The target is UPF0250 protein PN36_04485, from bacteria: MNDEDIDLFDFPCEFSLKVMGKSADDFEVLIVKIVRRHCQDLGAVTTRSSKGGKYMSVTVAITAQSRIQLDALYTELSGHERVVMVL

Our starting binder is a nanobody, numbered sequentially rather than by an antibody scheme: EVQLVESGGGLVQAGGSLRLSCAASGSISNIYETGWYRQAPGKQRVVVASILVNGLKAYSNSVKGRFTISRDNAKNTVYLQMNSLKPEDTAVYYCWLRTLGGDRYWGQGTQVTVSS

The site on the target takes in L8, R67, L70, D71, Y74 and S78 in helices, C13, F15, V86 and L87 in strands, and F9 in a loop. Much of it is hydrophobic, with R67 and D71 supplying opposite charges. Every structure and every effect on binding here is a computer prediction, and none is a laboratory measurement.

Each round edits the incumbent, the best design so far, and is judged against it. Edited residues are always the binder's.

## Round 1

We begin in CDR2 with N54→S/A58→I. N54 rests on target F15 and hydrogen-bonds to the S16 backbone, while A58 lies against L8 and F9. The modelled interface deteriorates sharply, leaving no reliable pose. Serine may be too short, or isoleucine too bulky.

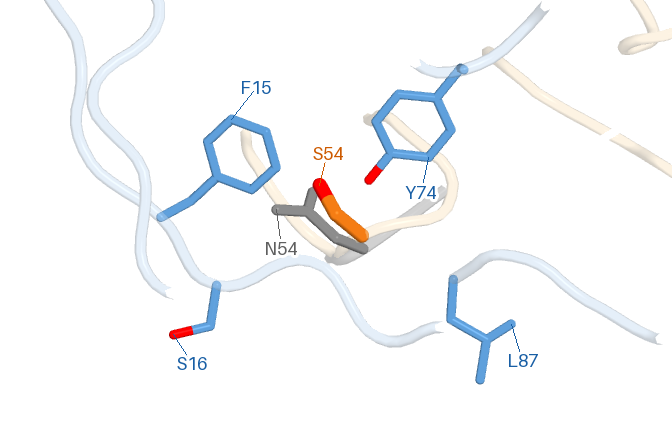
N54→S beside target F15, S16, Y74 and L87, with the old side chain gray, the new one orange and the target blue. Dashes in these pictures mark polar contacts in a single prediction; the text goes by what most predictions agree on, which may be fewer bonds.

## Round 2

Next comes A58→Y/Y59→F/R104→E. A58 meets target L8 and F9, Y59 grazes L8, and R104 in CDR3 forms a salt bridge with D3. Again the modelled interface deteriorates badly, and the binder cannot be placed with confidence. Crowding at 58 is one possible cause.

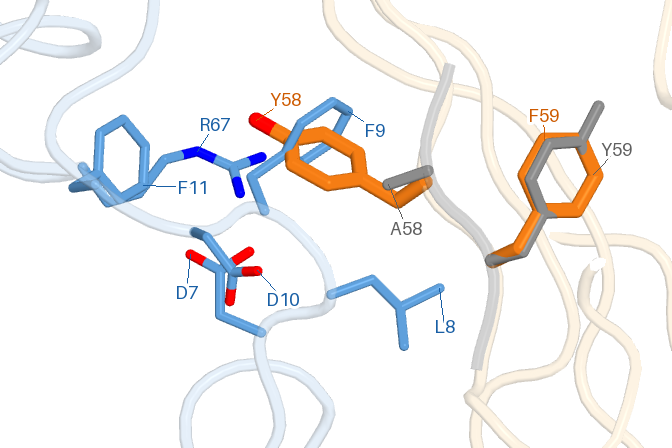
A58→Y/Y59→F, overlaid on the earlier pose, near target L8, F9 and D10.

## Round 3

In E33→N/L100→M/R104→H, E33 of CDR1 starts out paired with target R67, L100 leans on Y74, and R104 pairs with D3. We get a severe deterioration of the modelled interface and no trustworthy pose. Asparagine cannot balance the charge on R67, which may matter.

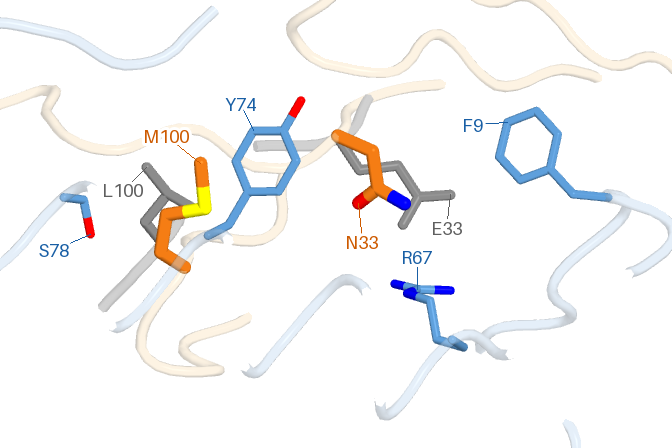
L100→M/E33→N with target F9, R67, Y74 and S78.

## Round 4

L52→I/N54→D/L56→M changes both leucines that cover target F9 and F15, plus the asparagine touching F15 and S16. The modelled interface deteriorates so far that docking becomes uncertain. Aspartate beside a phenylalanine is a suspect, since burying charge is costly.

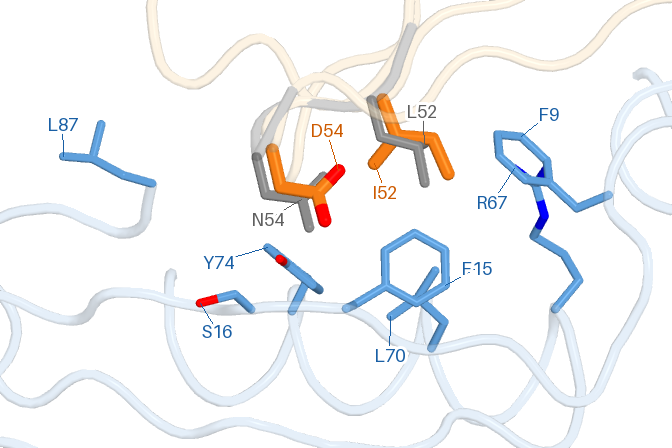
L52→I/N54→D among target residues including F9, F15 and S16.

## Round 5

Now take L56→D/Y59→W. L56 sits against target F9 and F15, and Y59 brushes L8. The deterioration of the modelled interface is large, with no dependable pose. Those aromatic rings probably prefer a hydrocarbon neighbour, although the tryptophan could also be responsible.

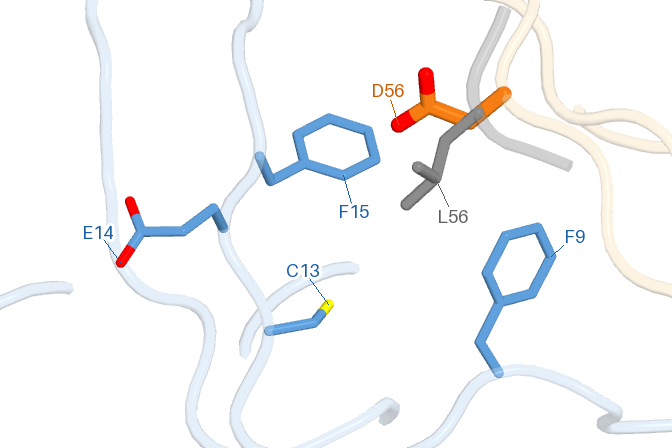
L56→D beside target F9, C13, E14 and F15.

## Round 6

Here we try Y32→I/S50→K/R104→W. Y32 lies against target D71 and Y74 and hydrogen-bonds to D71, S50 skims L8 and F9, and R104 pairs with D3. The modelled interface deteriorates drastically and the pose is lost. Removing the tyrosine or bringing lysine near hydrophobic residues could each explain it.

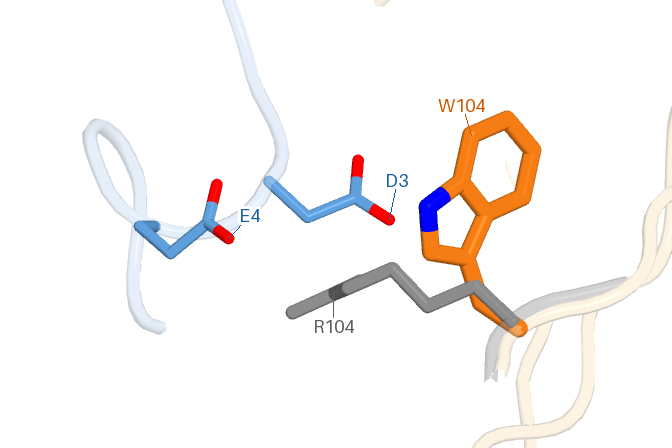
R104→W, overlaid on the earlier pose, near target D3 and E4.

## Round 7

L56→I/K57→T/A58→G rewrites a stretch of CDR2. L56 covers target F9 and F15, K57 just reaches F9, and A58 meets L8 and F9. The modelled interface improves, and all three edits enter the incumbent.

I56 keeps both rings and adds target C13, while T57 and G58 make only glancing contact. Binder L100 gains S78, though L52 loses F15 and N54 loses its bond to S16. Perhaps glycine lets the loop settle around a better-fitting isoleucine, but the edits cannot be credited separately.

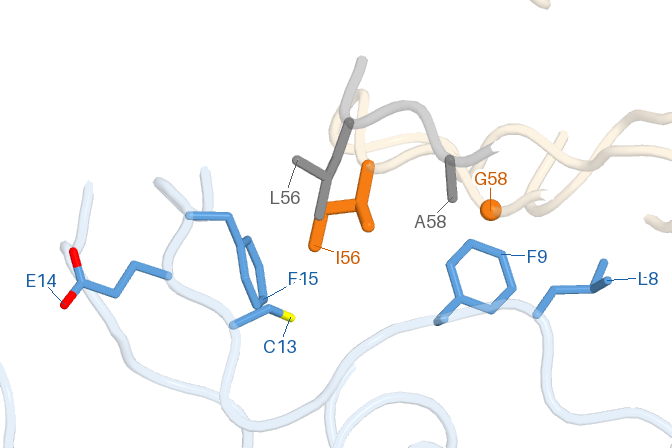
L56→I/A58→G against target L8, F9, C13, E14 and F15.

## Round 8

Consider Y32→T/Y59→F/R98→A. Y32 engages target D71 and Y74, Y59 grazes L8, and R98 in CDR3 forms a salt bridge with D71 while sitting near the like-charged R67. A steep deterioration of the modelled interface follows, without a credible pose. Stripping D71 of both polar partners is a likely cause.

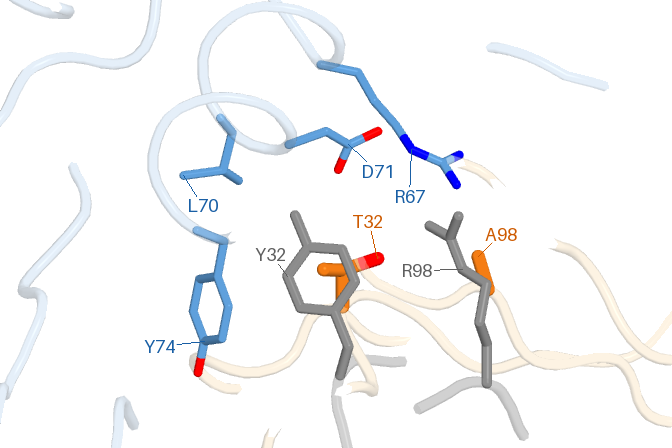
Y32→T/R98→A facing target R67, L70, D71 and Y74.

## Round 9

The edits are L52→F/I56→V/T57→I. L52 rests on target F9, I56 spans F9, C13 and F15, and T57 brushes F9. The modelled interface deteriorates greatly.

Yet F52 reaches F9, F15, R67 and L70, and binder Y32 gains a hydrogen bond to the D71 backbone. V56 loses C13, and I57 stays peripheral. These contacts do not explain so large a drop.

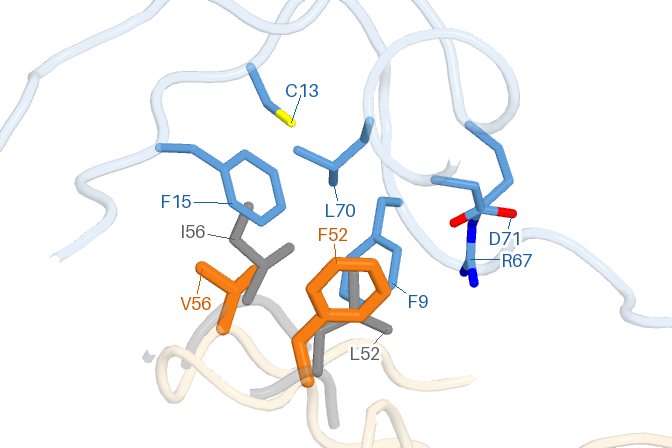
L52→F/I56→V amid target F9, C13, F15, R67 and L70.

## Round 10

We turn to N30→G/I56→L/L100→M. N30 has no lasting target contact, I56 meets F9, C13 and F15, and L100 lies on Y74 and S78. The modelled interface is essentially unchanged, and the incumbent stays.

G30 remains out of contact, L56 keeps only F9, and M100 retains both partners. Leucine's lost contacts either cost little or are offset by the other edits.

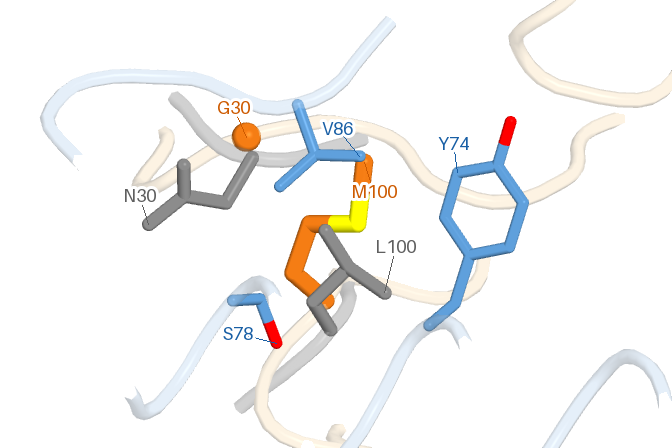
L100→M/N30→G with target Y74, S78 and V86.

## Round 11

With E33→D/G58→D/Y59→W, we alter the partner of target R67 and two residues that skim L8, with G58 also near F9. The modelled interface deteriorates heavily, and no convincing pose emerges. D33 may fall short of R67, and D58 would put charge beside hydrophobic side chains.

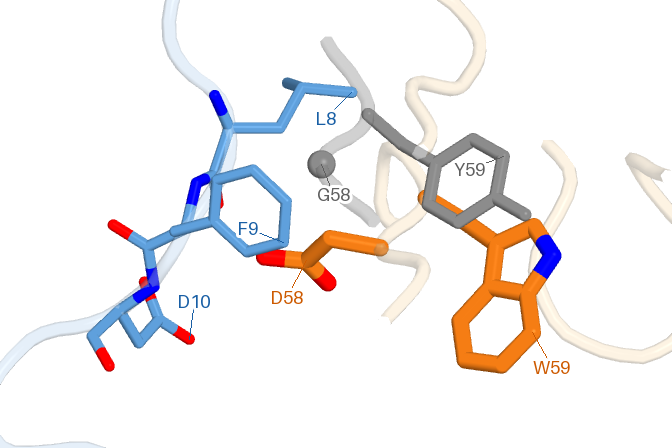
G58→D/Y59→W near target L8, F9 and D10.

## Round 12

Next is Y32→D/V53→I/N54→Q. Y32 contacts target D71 and Y74, V53 sits against Y74 and L87, and N54 against F15. Once more the modelled interface deteriorates dramatically, leaving the pose in doubt. D32 would probably repel D71, and the larger CDR2 residues may not fit.

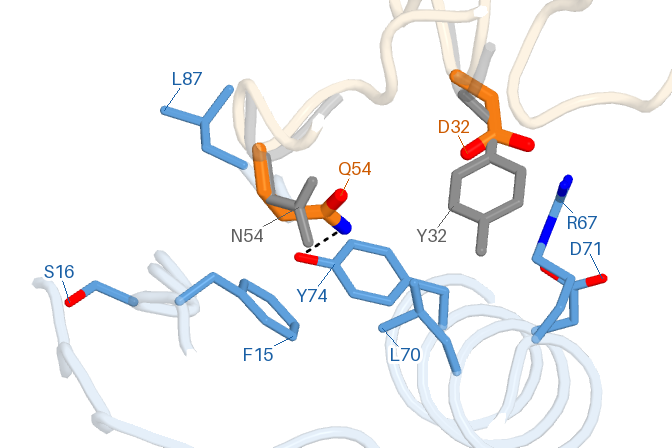
N54→Q/Y32→D with target residues including F15, D71 and Y74.

## Round 13

Y32→G/N54→M/R98→I replaces both polar partners of target D71 and the asparagine on F15. We see a major deterioration of the modelled interface, with no settled pose. As in round 8, leaving D71 unpartnered is a plausible reason.

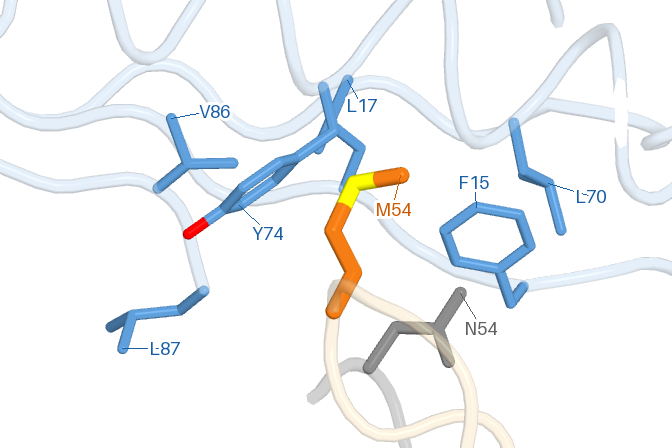
N54→M among target residues including F15, Y74 and L87.

## Round 14

Now try Y32→F/S50→M/Y59→L. Y32 hydrogen-bonds to target D71 and lies against Y74, S50 skims L8 and F9, and Y59 grazes L8. The modelled interface deteriorates, though less steeply than in the previous round.

F32 touches L70, D71 and Y74 but lacks the hydroxyl for that bond. M50 presses on L8 and F9, and L59 still only grazes L8. Binder L52 gains R67, while V53 loses L87 and L100 loses S78. The extra packing may not repay these losses.

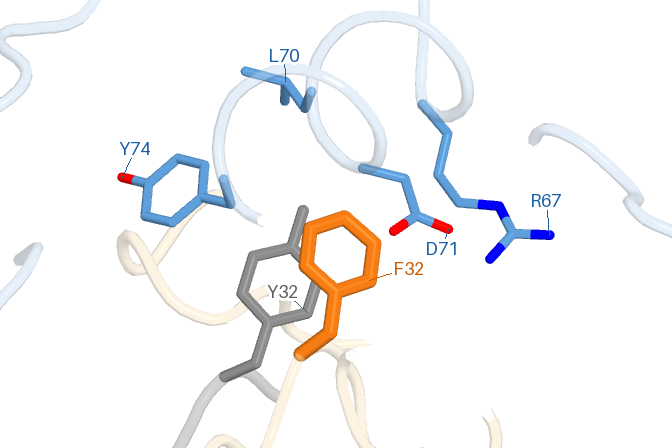
Y32→F beside target R67, L70, D71 and Y74.

## Round 15

In Y59→M/R104→D, Y59 has only a light touch on target L8, and R104 by now has no stable contact. The modelled interface improves, and both edits are carried forward.

M59 forms a backbone-to-backbone hydrogen bond with L8, so its side chain probably acts indirectly, by letting the chains approach. D104 makes no steady contact, but binder R98 no longer sits close to target R67, which may ease repulsion. Either edit could be responsible.

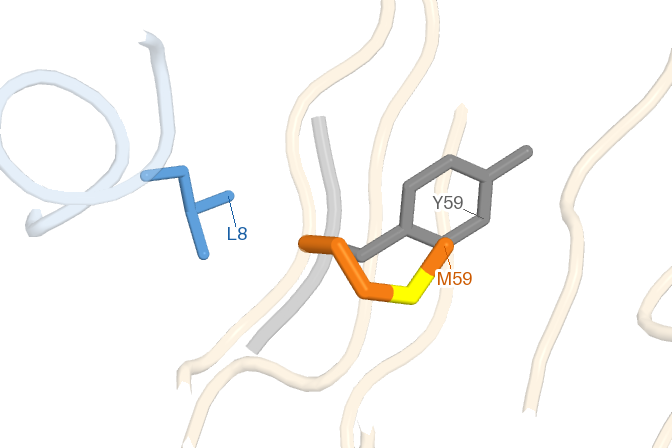
Y59→M next to target L8.

## Round 16

We come to L52→I/L100→M/G101→R. L52 rests on target F9, L100 on Y74 and S78, and G101 has no regular partner. The result is an improvement in the modelled interface, giving a new incumbent.

I52 adds R67 and L70, M100 extends to V86, and R101 makes no lasting contact. Broader hydrophobic packing may account for the gain. Context seems to matter, since I52 and M100 both appeared earlier in combinations that brought no benefit.

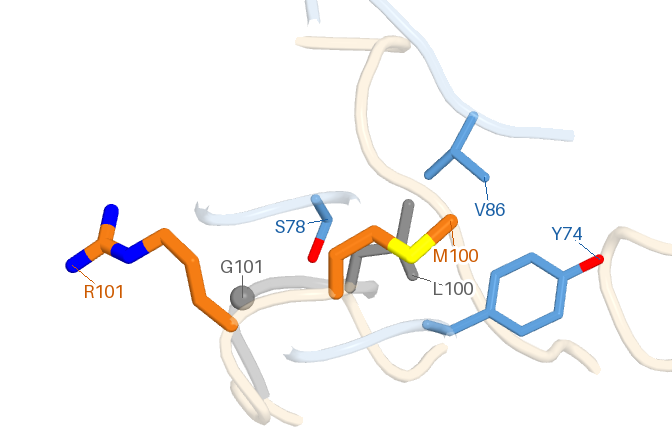
L100→M/G101→R with target Y74, S78 and V86.

## Round 17

Take E33→D/S50→T/G58→W. E33 pairs with target R67, while S50 and G58 lightly touch L8 and F9. The modelled interface deteriorates profoundly, and no firm pose remains. A shortened acid or a bulky ring at 58 could be the cause, echoing round 11.

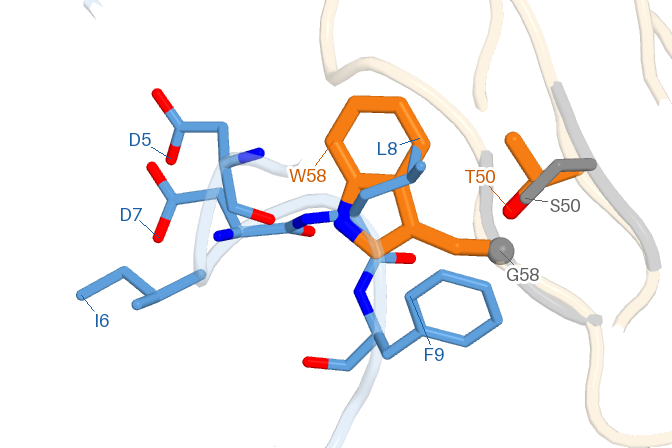
G58→W/S50→T, overlaid on the earlier pose, along target D5 to F9.

## What the target asks for

The best design combines rounds 7, 15 and 16. Its modelled interface is confidently predicted and far better than the starting one: EVQLVESGGGLVQAGGSLRLSCAASGSISNIYETGWYRQAPGKQRVVVASIIVNGITGMSNSVKGRFTISRDNAKNTVYLQMNSLKPEDTAVYYCWLRTMRGDDYWGQGTQVTVSS

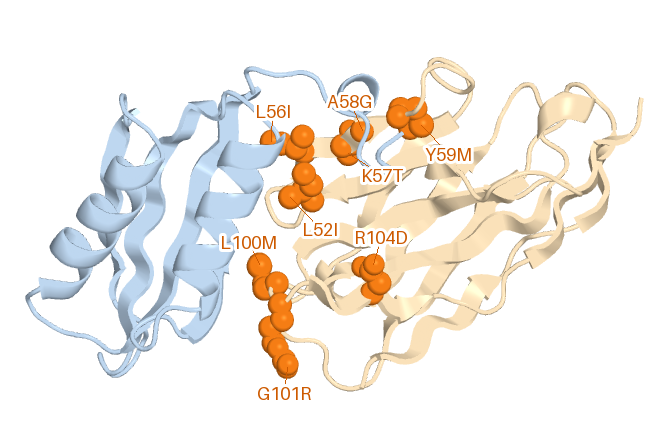
The whole final complex, with the target pale blue, the binder pale orange and side chains that differ from the start as orange spheres.

The predictions favor aliphatic side chains over the target's hydrophobic surface. Binder I52 covers F9, R67 and L70, and I56 covers F9, C13 and F15. V53 meets Y74 and L87, M100 spans Y74, S78 and V86, and framework V47 rests on L8. Methionine at 59 accompanies a backbone hydrogen bond to L8.

They also favor keeping the binder's polar residues: Y32, with its ring on target Y74 and its hydrogen bond to D71, E33 paired with R67, and N54 against F15. Every variant replacing one of these, or R98, fares worse.

Finally, the predictions favor small residues at binder positions 50 and 58, and argue against bulk there or new charges facing target L8, F9 and F15. Because edits always come in groups, these preferences remain inferences.